Designing an antibody against a viral tail assembly chaperone

Target, the tail assembly chaperone: MSNTDSILDTTKKLLGFESDYTAFDLDIITHINTVFSTLQSLGVGPEQGFMITDKESVWDEFTGLDMMNSVKSYMFMRVRLMFDPPTTSFHLESLKKMAEEIEFRLSVQAEEVNNTWLTTMPEISSHIMGSKE

Starting antibody Fv, numbered sequentially along each chain: VH: QVQLQQSGPGLVKPSGTLSLTCAVSGASISRGHLWSWVRQSPGRGLEWIGGIDSDGSKYYSPSLKSRVTMSVDQPKNQFSLHLTSVTAADTAVYYCARFSYGFDYWGQGTLVTVSS VL: DIQLTQSPSSLSVSVGDRVTITCRASQAIDLSLAWYQQKPGKAPKLLLYAVDFLQSGVPSRFSGSGSGTDFTLTISSLQPEDFATYYCQHFDKYFFFGGGTKVEIK

Modelled complex:
């Protein structure tokens, strides 16, 4: 999947919807934006947050970082859990577990990226570094 | 740490019943995951046989469903496989395995030979 | 019913080579795809889950990619301990394994 692809259309495709089937778009956008709020709290993406309103927003607008494949997978799993959860207990538990593991890895990767920026600007990093994990 | 230890006979006569048990340590079989049996024959790849969910639900491969039963012994933290009416085609290495987001823990494997 | 077809069935390579193994699903599947490594006489070992996420303790030279029907496992620089057979696996209600790809010393 390309980082110039639509965030909405990417997520819809993984949920099993074609781009031109729009019956659930508002519900799916709402769930996508919930996940962006969670990503913001993890330090992934823009510090001020990120939201979409339609299919025009693309992944590069969110972040250009190397962790984007993890973001796309995380987005799908969390939206699936909210929108169309599996009906078997082991599948539901598996998606929850995978989402939790990916969430943890994203938080670690985000800390490394933020700390790299801090360490390449030593005066700023010494001032800020005390507030980070 | 989670460990899976298999037991059961390695030789079964044709038309008999293959029976294996998997003892789990380091985790409770009633507290999550799918506790599964997977087999591998010489020259074939891996084949999922079935599993028991932590809620007691049982799922069997459609191709084996008519011959498979599985059970749990919660006090012993063990689960078992029974495959009836076996033939030479059932000769394989049998593994128990835990499924979470993949099969992350496996038993040591048991070669079961179906022979006269 | 979903079939996973791996290619090649075997390959002969040297230490340091870049290795690419493919897994093709008979129909489009979601991101519930895993990769396993198996050495003779041993149970399979989980390498990757959710297409491209490394299991804990797996070296970063292993990577995965793909969507729809086509998925790949890549070893960026083969090490001596990487000679083994590799399997892909998809799940939903049931579990499906590929036929395996044997990676051998040239």
């Amino acid at each position: 999947m390309s980082n110039t692809d639509s965030i909405l259309d990417t997520t819809k495709k993984l949920l099993g919807f074609e781009s031109d089937y729009t019956a659930f778009d508002l519900d799916i956008i709402t769930h996508i934006n919930t996940v962006f709020s969670t990503l913001q709290s993890l330090g992934v993406g823009p510090e001020q947050g990120f939201m979409i309103t339609d299919k025009e927003s693309v992944w590069d607008e969110f972040t250009g970082l190397d962790m984007m494949n993890s973001v796309k997978s995380y987005m799908f799993m969390r939206v699936r859990l909210m929108f169309d959860p599996p009906t078997t207990s082991f599948h539901l538990e598996s998606l929850k577990k995978m989402a939790e593991e990916i969430e943890f890895r994203l938080s670690v990767q985000a800390e490394e990226v933020n700390n790299t920026w801090l360490t390449t600007m030593p005066e700023i990093s010494s001032h800020i570094m005390g507030s980070k994990e | 740490q989670v460990q899976l230890q298999q037991s059961g006979p390695g030789l079964v006569k044709p038309s008999g019943t293959l029976s294996l048990t998997c003892a789990v340590s380091g985790a409770s079989i009633s507290r999550g995951h799918l506790w599964s049996w997977v087999r591998q024959s010489p020259g074939r790849g891996l084949e999922w046989i079935g599993g028991i969910d932590s809620d007691g639900s049982k799922y069997y491969s459609p191709s084996l469903k008519s011959r498979v039963t599985m059970s749990v012994d919660q006090p012993k933290n063990q689960f078992s496989l029974h495959l009836t009416s076996v033939t030479a085609a059932d000769t394989a290495v049998y593994y128990c395995a835990r499924f979470s987001y993949g099969f992350d823990y496996w038993g040591q494997g048991t070669l079961v030979t179906v022979s006269s | 019913d979903i079939q996973l077809t791996q290619s090649p069935s075997s390959l002969s390579v040297s230490v340091g080579d870049r290795v690419t193994i493919t897994c093709r699903a008979s129909q489009a599947i979601d991101l519930s795809l895993a990769w396993y490594q198996q050495k003779p006489g041993k149970a399979p070992k989980l390498l990757l889950y959710a297409v491209d996420f490394l299991q804990s303790g797996v070296p970063s030279r292993f990577s995965g990619s793909g969507s729809g029907t086509d998925f790949t496992l890549t070893i960026s620089s083969l090490q001596p301990e990487d000679f083994a057979t590799y399997y892909c696996q998809h799940f939903d209600k049931y579990f499906f394994f590929g036929g395996g790809t044997k990676v051998e010393i040239k």

All structures and changes in binding described here are computed predictions, and none has been measured.

1. Heavy-chain D53, in CDR-H2, rests against target S89 and F90, hydrogen bonds to the F90 backbone and lies near the like-charged E93. Is D53L bad news for binding, compared with the baseline (the best design so far, here the starting one)? Prediction: yes, binding suffers. The mutant has no reliable modelled pose, so its contacts are unknown. Leucine removes the like charge, but its side chain cannot hydrogen bond, and this spot probably prefers something small and polar.

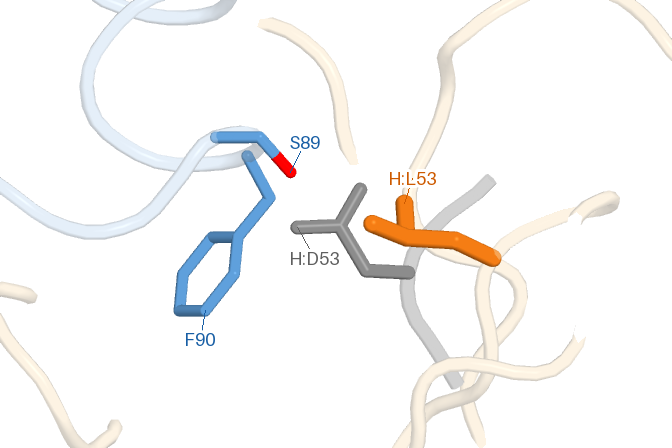
Heavy-chain D53L beside target S89 and F90, with the old side chain gray, the new one orange and the target's residues blue. Dashes in these pictures mark polar contacts in a single prediction; the discussion ignores those that don't recur across predictions.

2. Light-chain A50, in CDR-L2, only grazes target M77 and M98. Can you say whether the antibody attaches better after A50P? Prediction: no, it attaches less well. P50 presses against M98, and light-chain F91 gains contact with target F90, so the contacts do not explain the loss. Proline's rigid ring may strain the loop. The baseline keeps A50.

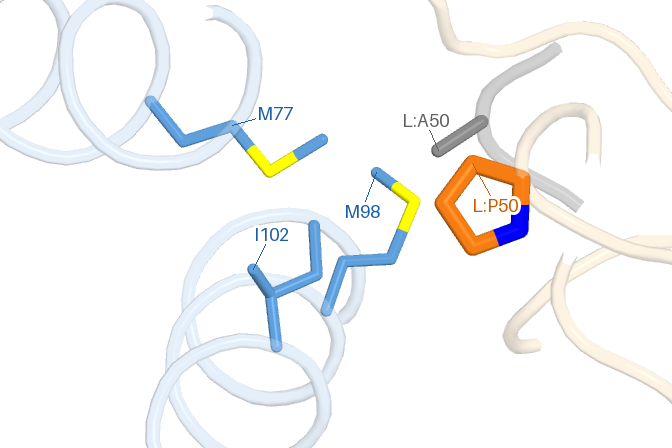
Light-chain A50P with target M77, M98 and I102.

3. Light-chain F91, in CDR-L3, nestles against target H91, S94 and M98. How does F91W change affinity for the target? Prediction: it probably leaves it unchanged. Tryptophan meets the same residues, which suggests that the larger ring fits but finds nothing more to grip. F91 stays.

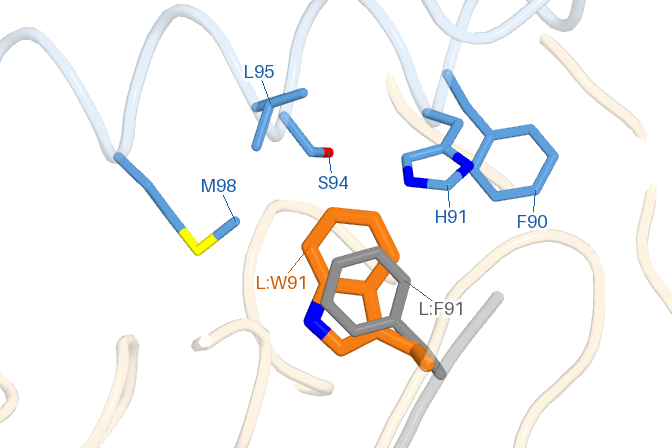
Light-chain F91W among target F90, H91, S94, L95 and M98.

4. Light-chain L54, in CDR-L2, makes a backbone hydrogen bond to target R105. How would L54F change the interaction? Prediction: it likely wouldn't change its strength. F54 has no lasting contact with the target, and neighboring F53 loses its contact with target S70. Neither lost interaction seems to count for much, and the baseline is unchanged.

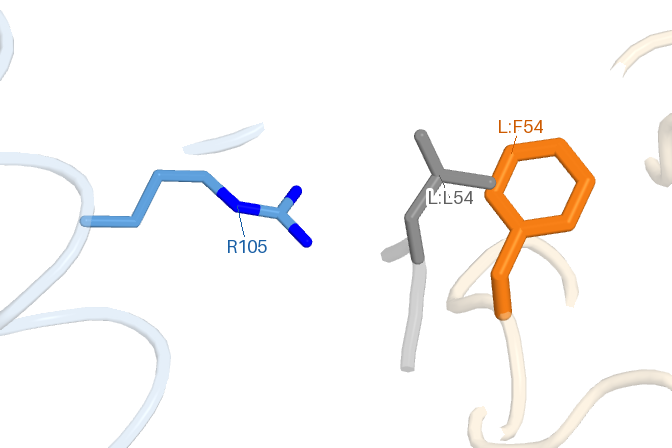
Light-chain L54F near target R105.

5. Light-chain F95, in CDR-L3, lies against target F90. With F95R, is binding tightened or loosened? Prediction: greatly loosened, by the look of it. No dependable pose emerges for this mutant. Target F90 is also touched by heavy-chain L34, D53 and Y59, so arginine probably puts a charge into a largely nonpolar cluster where the two chains meet. F95 is retained.

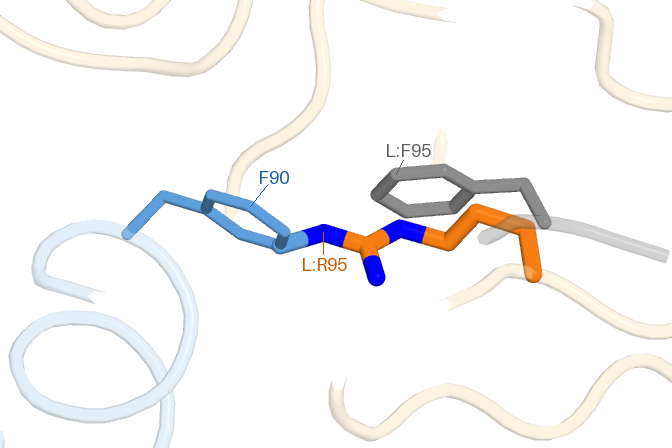
Light-chain F95R beside target F90.

6. Heavy-chain G32, in CDR-H1, just brushes target E93. Does G32Y damage binding? Prediction: it doesn't; binding is stable. The new ring reaches target K97, while light-chain F53 loses touch with target S70. Leaning on a flexible lysine may be worth little, and the baseline keeps its glycine.

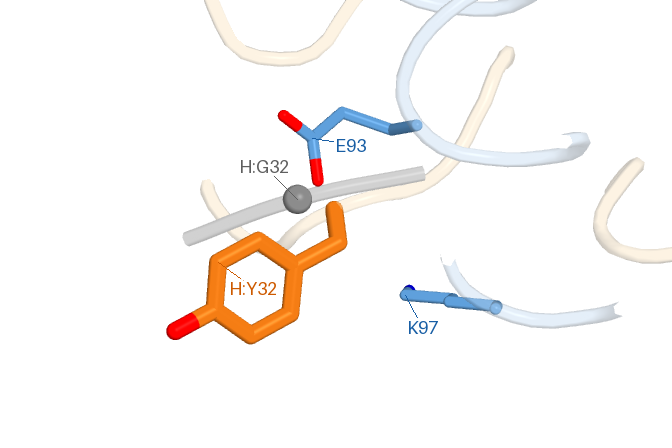
Heavy-chain G32Y with target E93 and K97.

7. Light-chain S32, in CDR-L1, makes only faint contact with target H91 and M98. Is S32R bad news for binding? Prediction: yes, binding suffers. Arginine packs against H91 but brings its positive charge close to target R80, and light-chain F53 loses its contact with target S70. Repulsion from R80 is the likely cost, and the change is dropped.

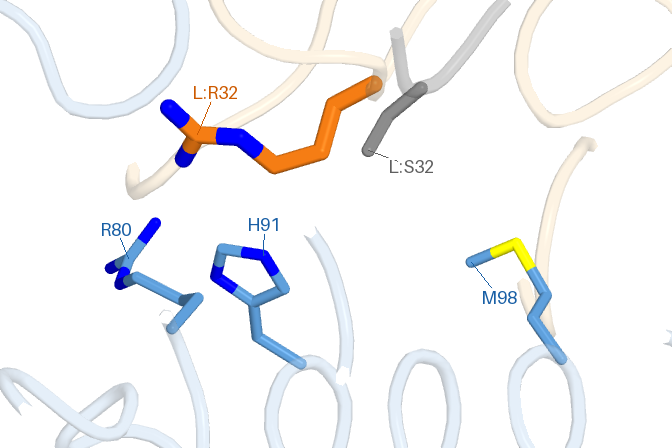
Light-chain S32R with target R80, H91 and M98.

8. Heavy-chain Y101, in CDR-H3, lies across target K97, M98 and E101, while light-chain L31, in CDR-L1, touches target L14, S73 and F76. After Y101P and L31N together, does the antibody attach better than before? Prediction: yes, it attaches far better, and this mutant becomes the baseline. The antibody shifts on the target. P101 sits against S94, K97 and M98, and N31 both touches and hydrogen bonds to S73. Heavy-chain S100 trades its backbone hydrogen bond to target S94 for a hydrogen bond to K97. Light-chain A50 settles on target M98, D52 forms a salt bridge with target R105, and F53 leaves target S70. A compact proline may let the surfaces fit more closely, and asparagine gives the S73 hydroxyl a polar partner, but the gain cannot be assigned to either change alone.

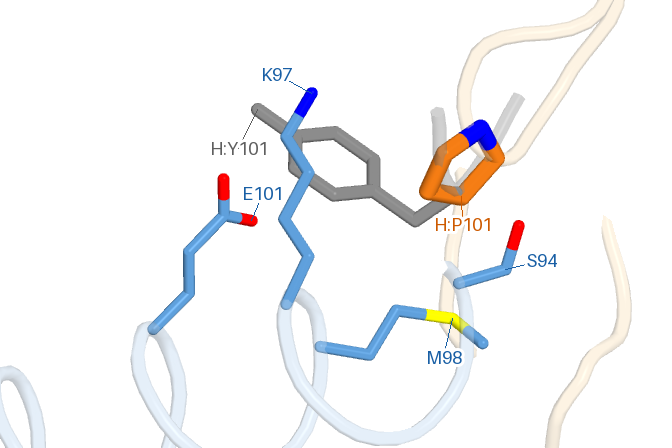
Heavy-chain Y101P with target S94, K97, M98 and E101.

9. Light-chain N31 now hydrogen bonds to target S73 and rests on it, and light-chain S32 skims target M77, L95 and M98. How do N31D and S32T together change affinity? Prediction: they probably leave it unchanged. D31 keeps both interactions with S73, and T32 makes firmer contact with M98. The replacements resemble the originals in shape, so each may do little, or their effects may cancel. Neither is carried forward.

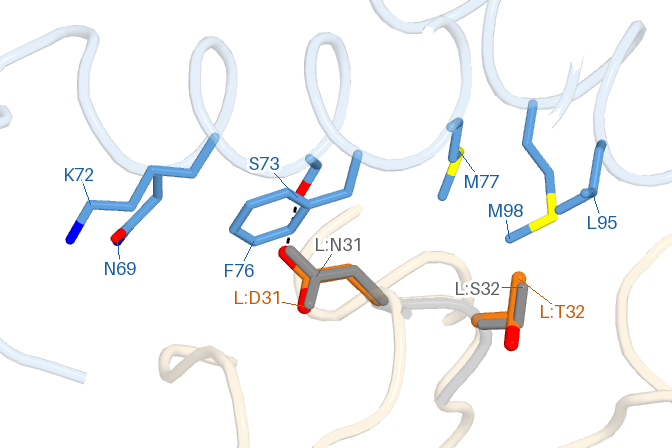
Light-chain N31D and S32T with target residues including S73, F76, M77 and M98.

10. Heavy-chain D53 still touches target F90 and hydrogen bonds to its backbone, and light-chain S32 still skims target M77, L95 and M98. How would D53S with S32T change the interaction? Prediction: it likely wouldn't change its strength. S53 only grazes target S89, but nearby heavy-chain D55 gains a hydrogen bond to S89, and T32 again meets M98. These gains may offset the lost bond to F90. In this pairing at least, a small polar residue seems acceptable at position 53, where leucine was not. The baseline stands.

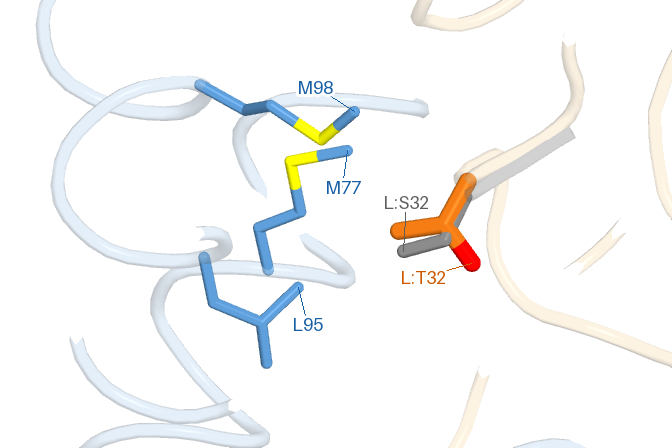
Light-chain S32T with target M77, L95 and M98.

11. Light-chain F53, in CDR-L2, rests on target E101, I102 and R105. With F53L, is binding tightened or loosened? Prediction: tightened, by the look of it, and F53L joins the baseline. Leucine stays against I102 and R105 and makes no new contact, so the contacts alone do not account for the gain. A smaller aliphatic side chain may fit this stretch of helix more comfortably than a flat ring.

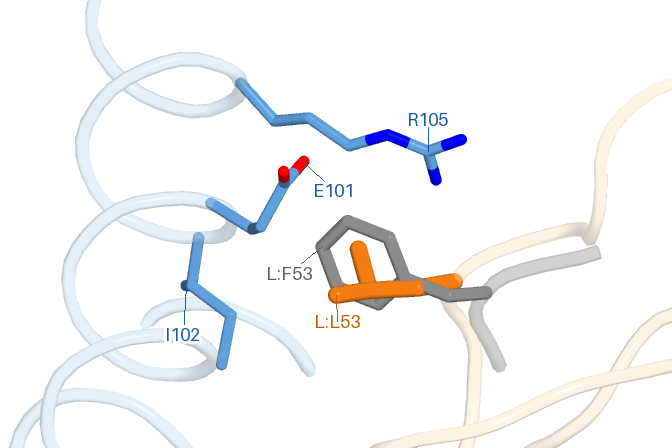
Light-chain F53L against target E101, I102 and R105.

12. Light-chain D30, in CDR-L1, forms a salt bridge with target R80. Does D30G damage binding? Prediction: it does; binding suffers. Glycine is left with only a light touch on target L14. The change removes the negative charge facing R80 and may also make the loop floppier, and either could explain the loss. D30 remains.

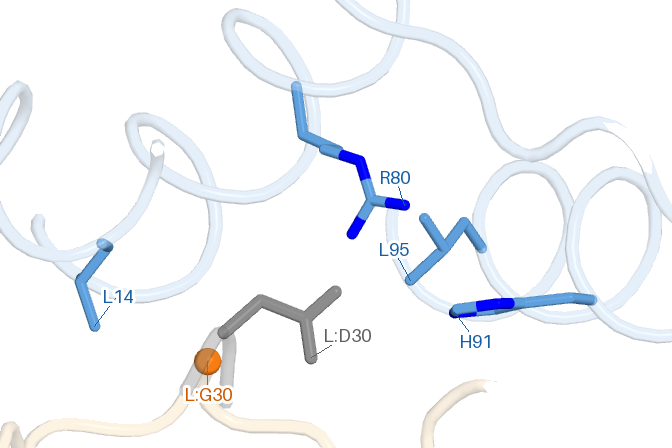
Light-chain D30G with target L14, R80, H91 and L95.

13. In the current baseline, light-chain D52, in CDR-L2, makes a backbone hydrogen bond to target R105. Is D52N bad news for binding? Prediction: no, good news: binding rises, and this mutant becomes the baseline. N52 hydrogen bonds to target S70 instead, and light-chain G66, in the framework, gains a backbone hydrogen bond to target N69. A neutral amide can both donate and accept hydrogen bonds, which probably suits this uncharged polar patch better than a carboxylate does.

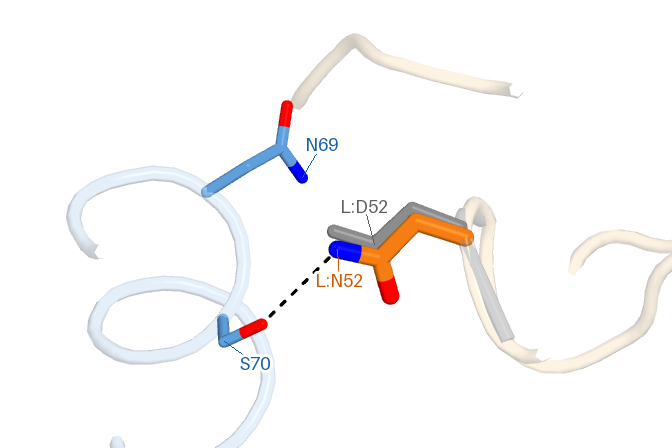
Light-chain D52N beside target N69 and S70.

14. Light-chain D92, in CDR-L3, makes a backbone hydrogen bond to target H91. Would you expect the antibody to attach better after D92E? Prediction: no, about as before. Glutamate lies against H91 without that hydrogen bond. The charge is the same, and one modest contact seems to stand in for another. The baseline keeps D92.

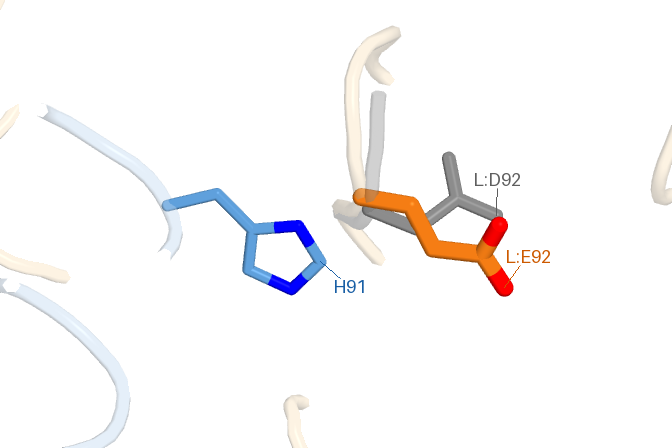
Light-chain D92E beside target H91.

15. Light-chain S32 remains in glancing contact with target M77, L95 and M98. How does S32T on its own change affinity? Prediction: it probably leaves it unchanged. Threonine, with its extra methyl group, packs against M98, while light-chain D30 loses its salt bridge to target R80. The two effects may balance, or the harm from D30G may have involved more than that bridge. S32 stays.

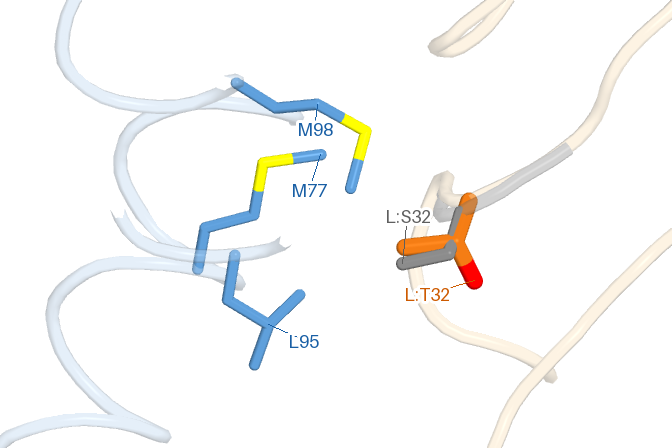
Light-chain S32T near target M77, L95 and M98.

16. Light-chain N31 hydrogen bonds to target S73 and lies against S73 and F76. How would N31D alone change the interaction? Prediction: it would weaken it. D31 keeps those contacts, while light-chain D30 gains contact with target L14 and light-chain Y49 loses target M98. The contacts give no clear explanation, though a charge beside F76 and next to D30 may be costly. The same change was neutral alongside S32T on an earlier baseline, so any penalty appears to depend on its surroundings. N31 is kept.

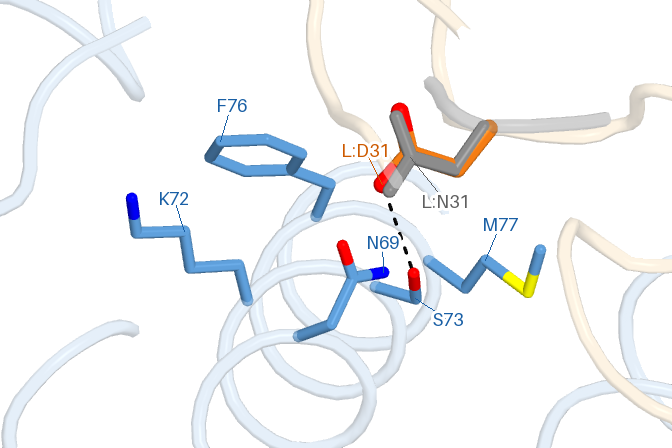
Light-chain N31D with target N69, K72, S73, F76 and M77.

The best design overall is the mutant from step 13, carrying heavy-chain Y101P and light-chain L31N, D52N and F53L. It is predicted to bind far better than the starting antibody, and its interface is modelled with confidence.

Final sequence: VH: QVQLQQSGPGLVKPSGTLSLTCAVSGASISRGHLWSWVRQSPGRGLEWIGGIDSDGSKYYSPSLKSRVTMSVDQPKNQFSLHLTSVTAADTAVYYCARFSPGFDYWGQGTLVTVSS VL: DIQLTQSPSSLSVSVGDRVTITCRASQAIDNSLAWYQQKPGKAPKLLLYAVNLLQSGVPSRFSGSGSGTDFTLTISSLQPEDFATYYCQHFDKYFFFGGGTKVEIK

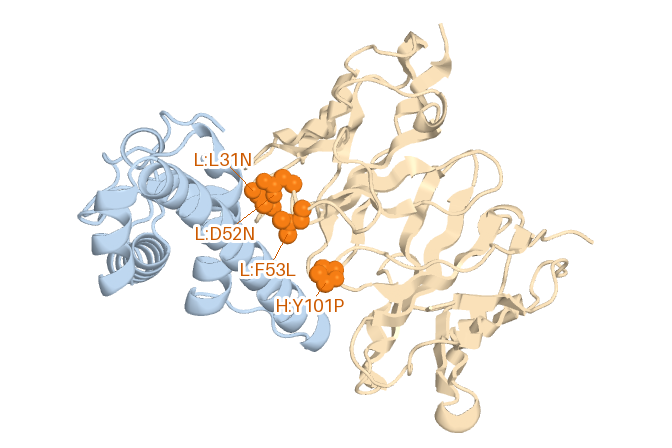
The whole final complex, with the target pale blue, the antibody pale orange and the side chains that differ from the start shown as orange spheres.

Against this target, the predictions favor a nonpolar center built around F90 and M98. Target F90 is enclosed by heavy-chain L34 and Y59 and light-chain F95, with a small polar residue at heavy-chain 53. Target M98 is covered by heavy-chain P101 and light-chain Y49, A50 and F91, where tryptophan serves about as well as phenylalanine. Beside target I102, leucine is preferred to phenylalanine at light-chain 53.

Around that center, the predictions favor neutral amides at light-chain 31 and 52, facing target S73 and S70, and aspartate at light-chain 30, facing target R80. The support for N31 over the original leucine, and for P101, comes from their arrival together. Light-chain 32 is best left small and uncharged, as serine or threonine.

The predictions argue most strongly against arginine at light-chain 95, beside target F90. They also disfavor arginine at light-chain 32, leucine at heavy-chain 53, proline at light-chain 50, glycine at light-chain 30 and, in the final setting, aspartate at light-chain 31. Extra bulk at heavy-chain 32 or light-chain 54 or 92 brings no predicted gain.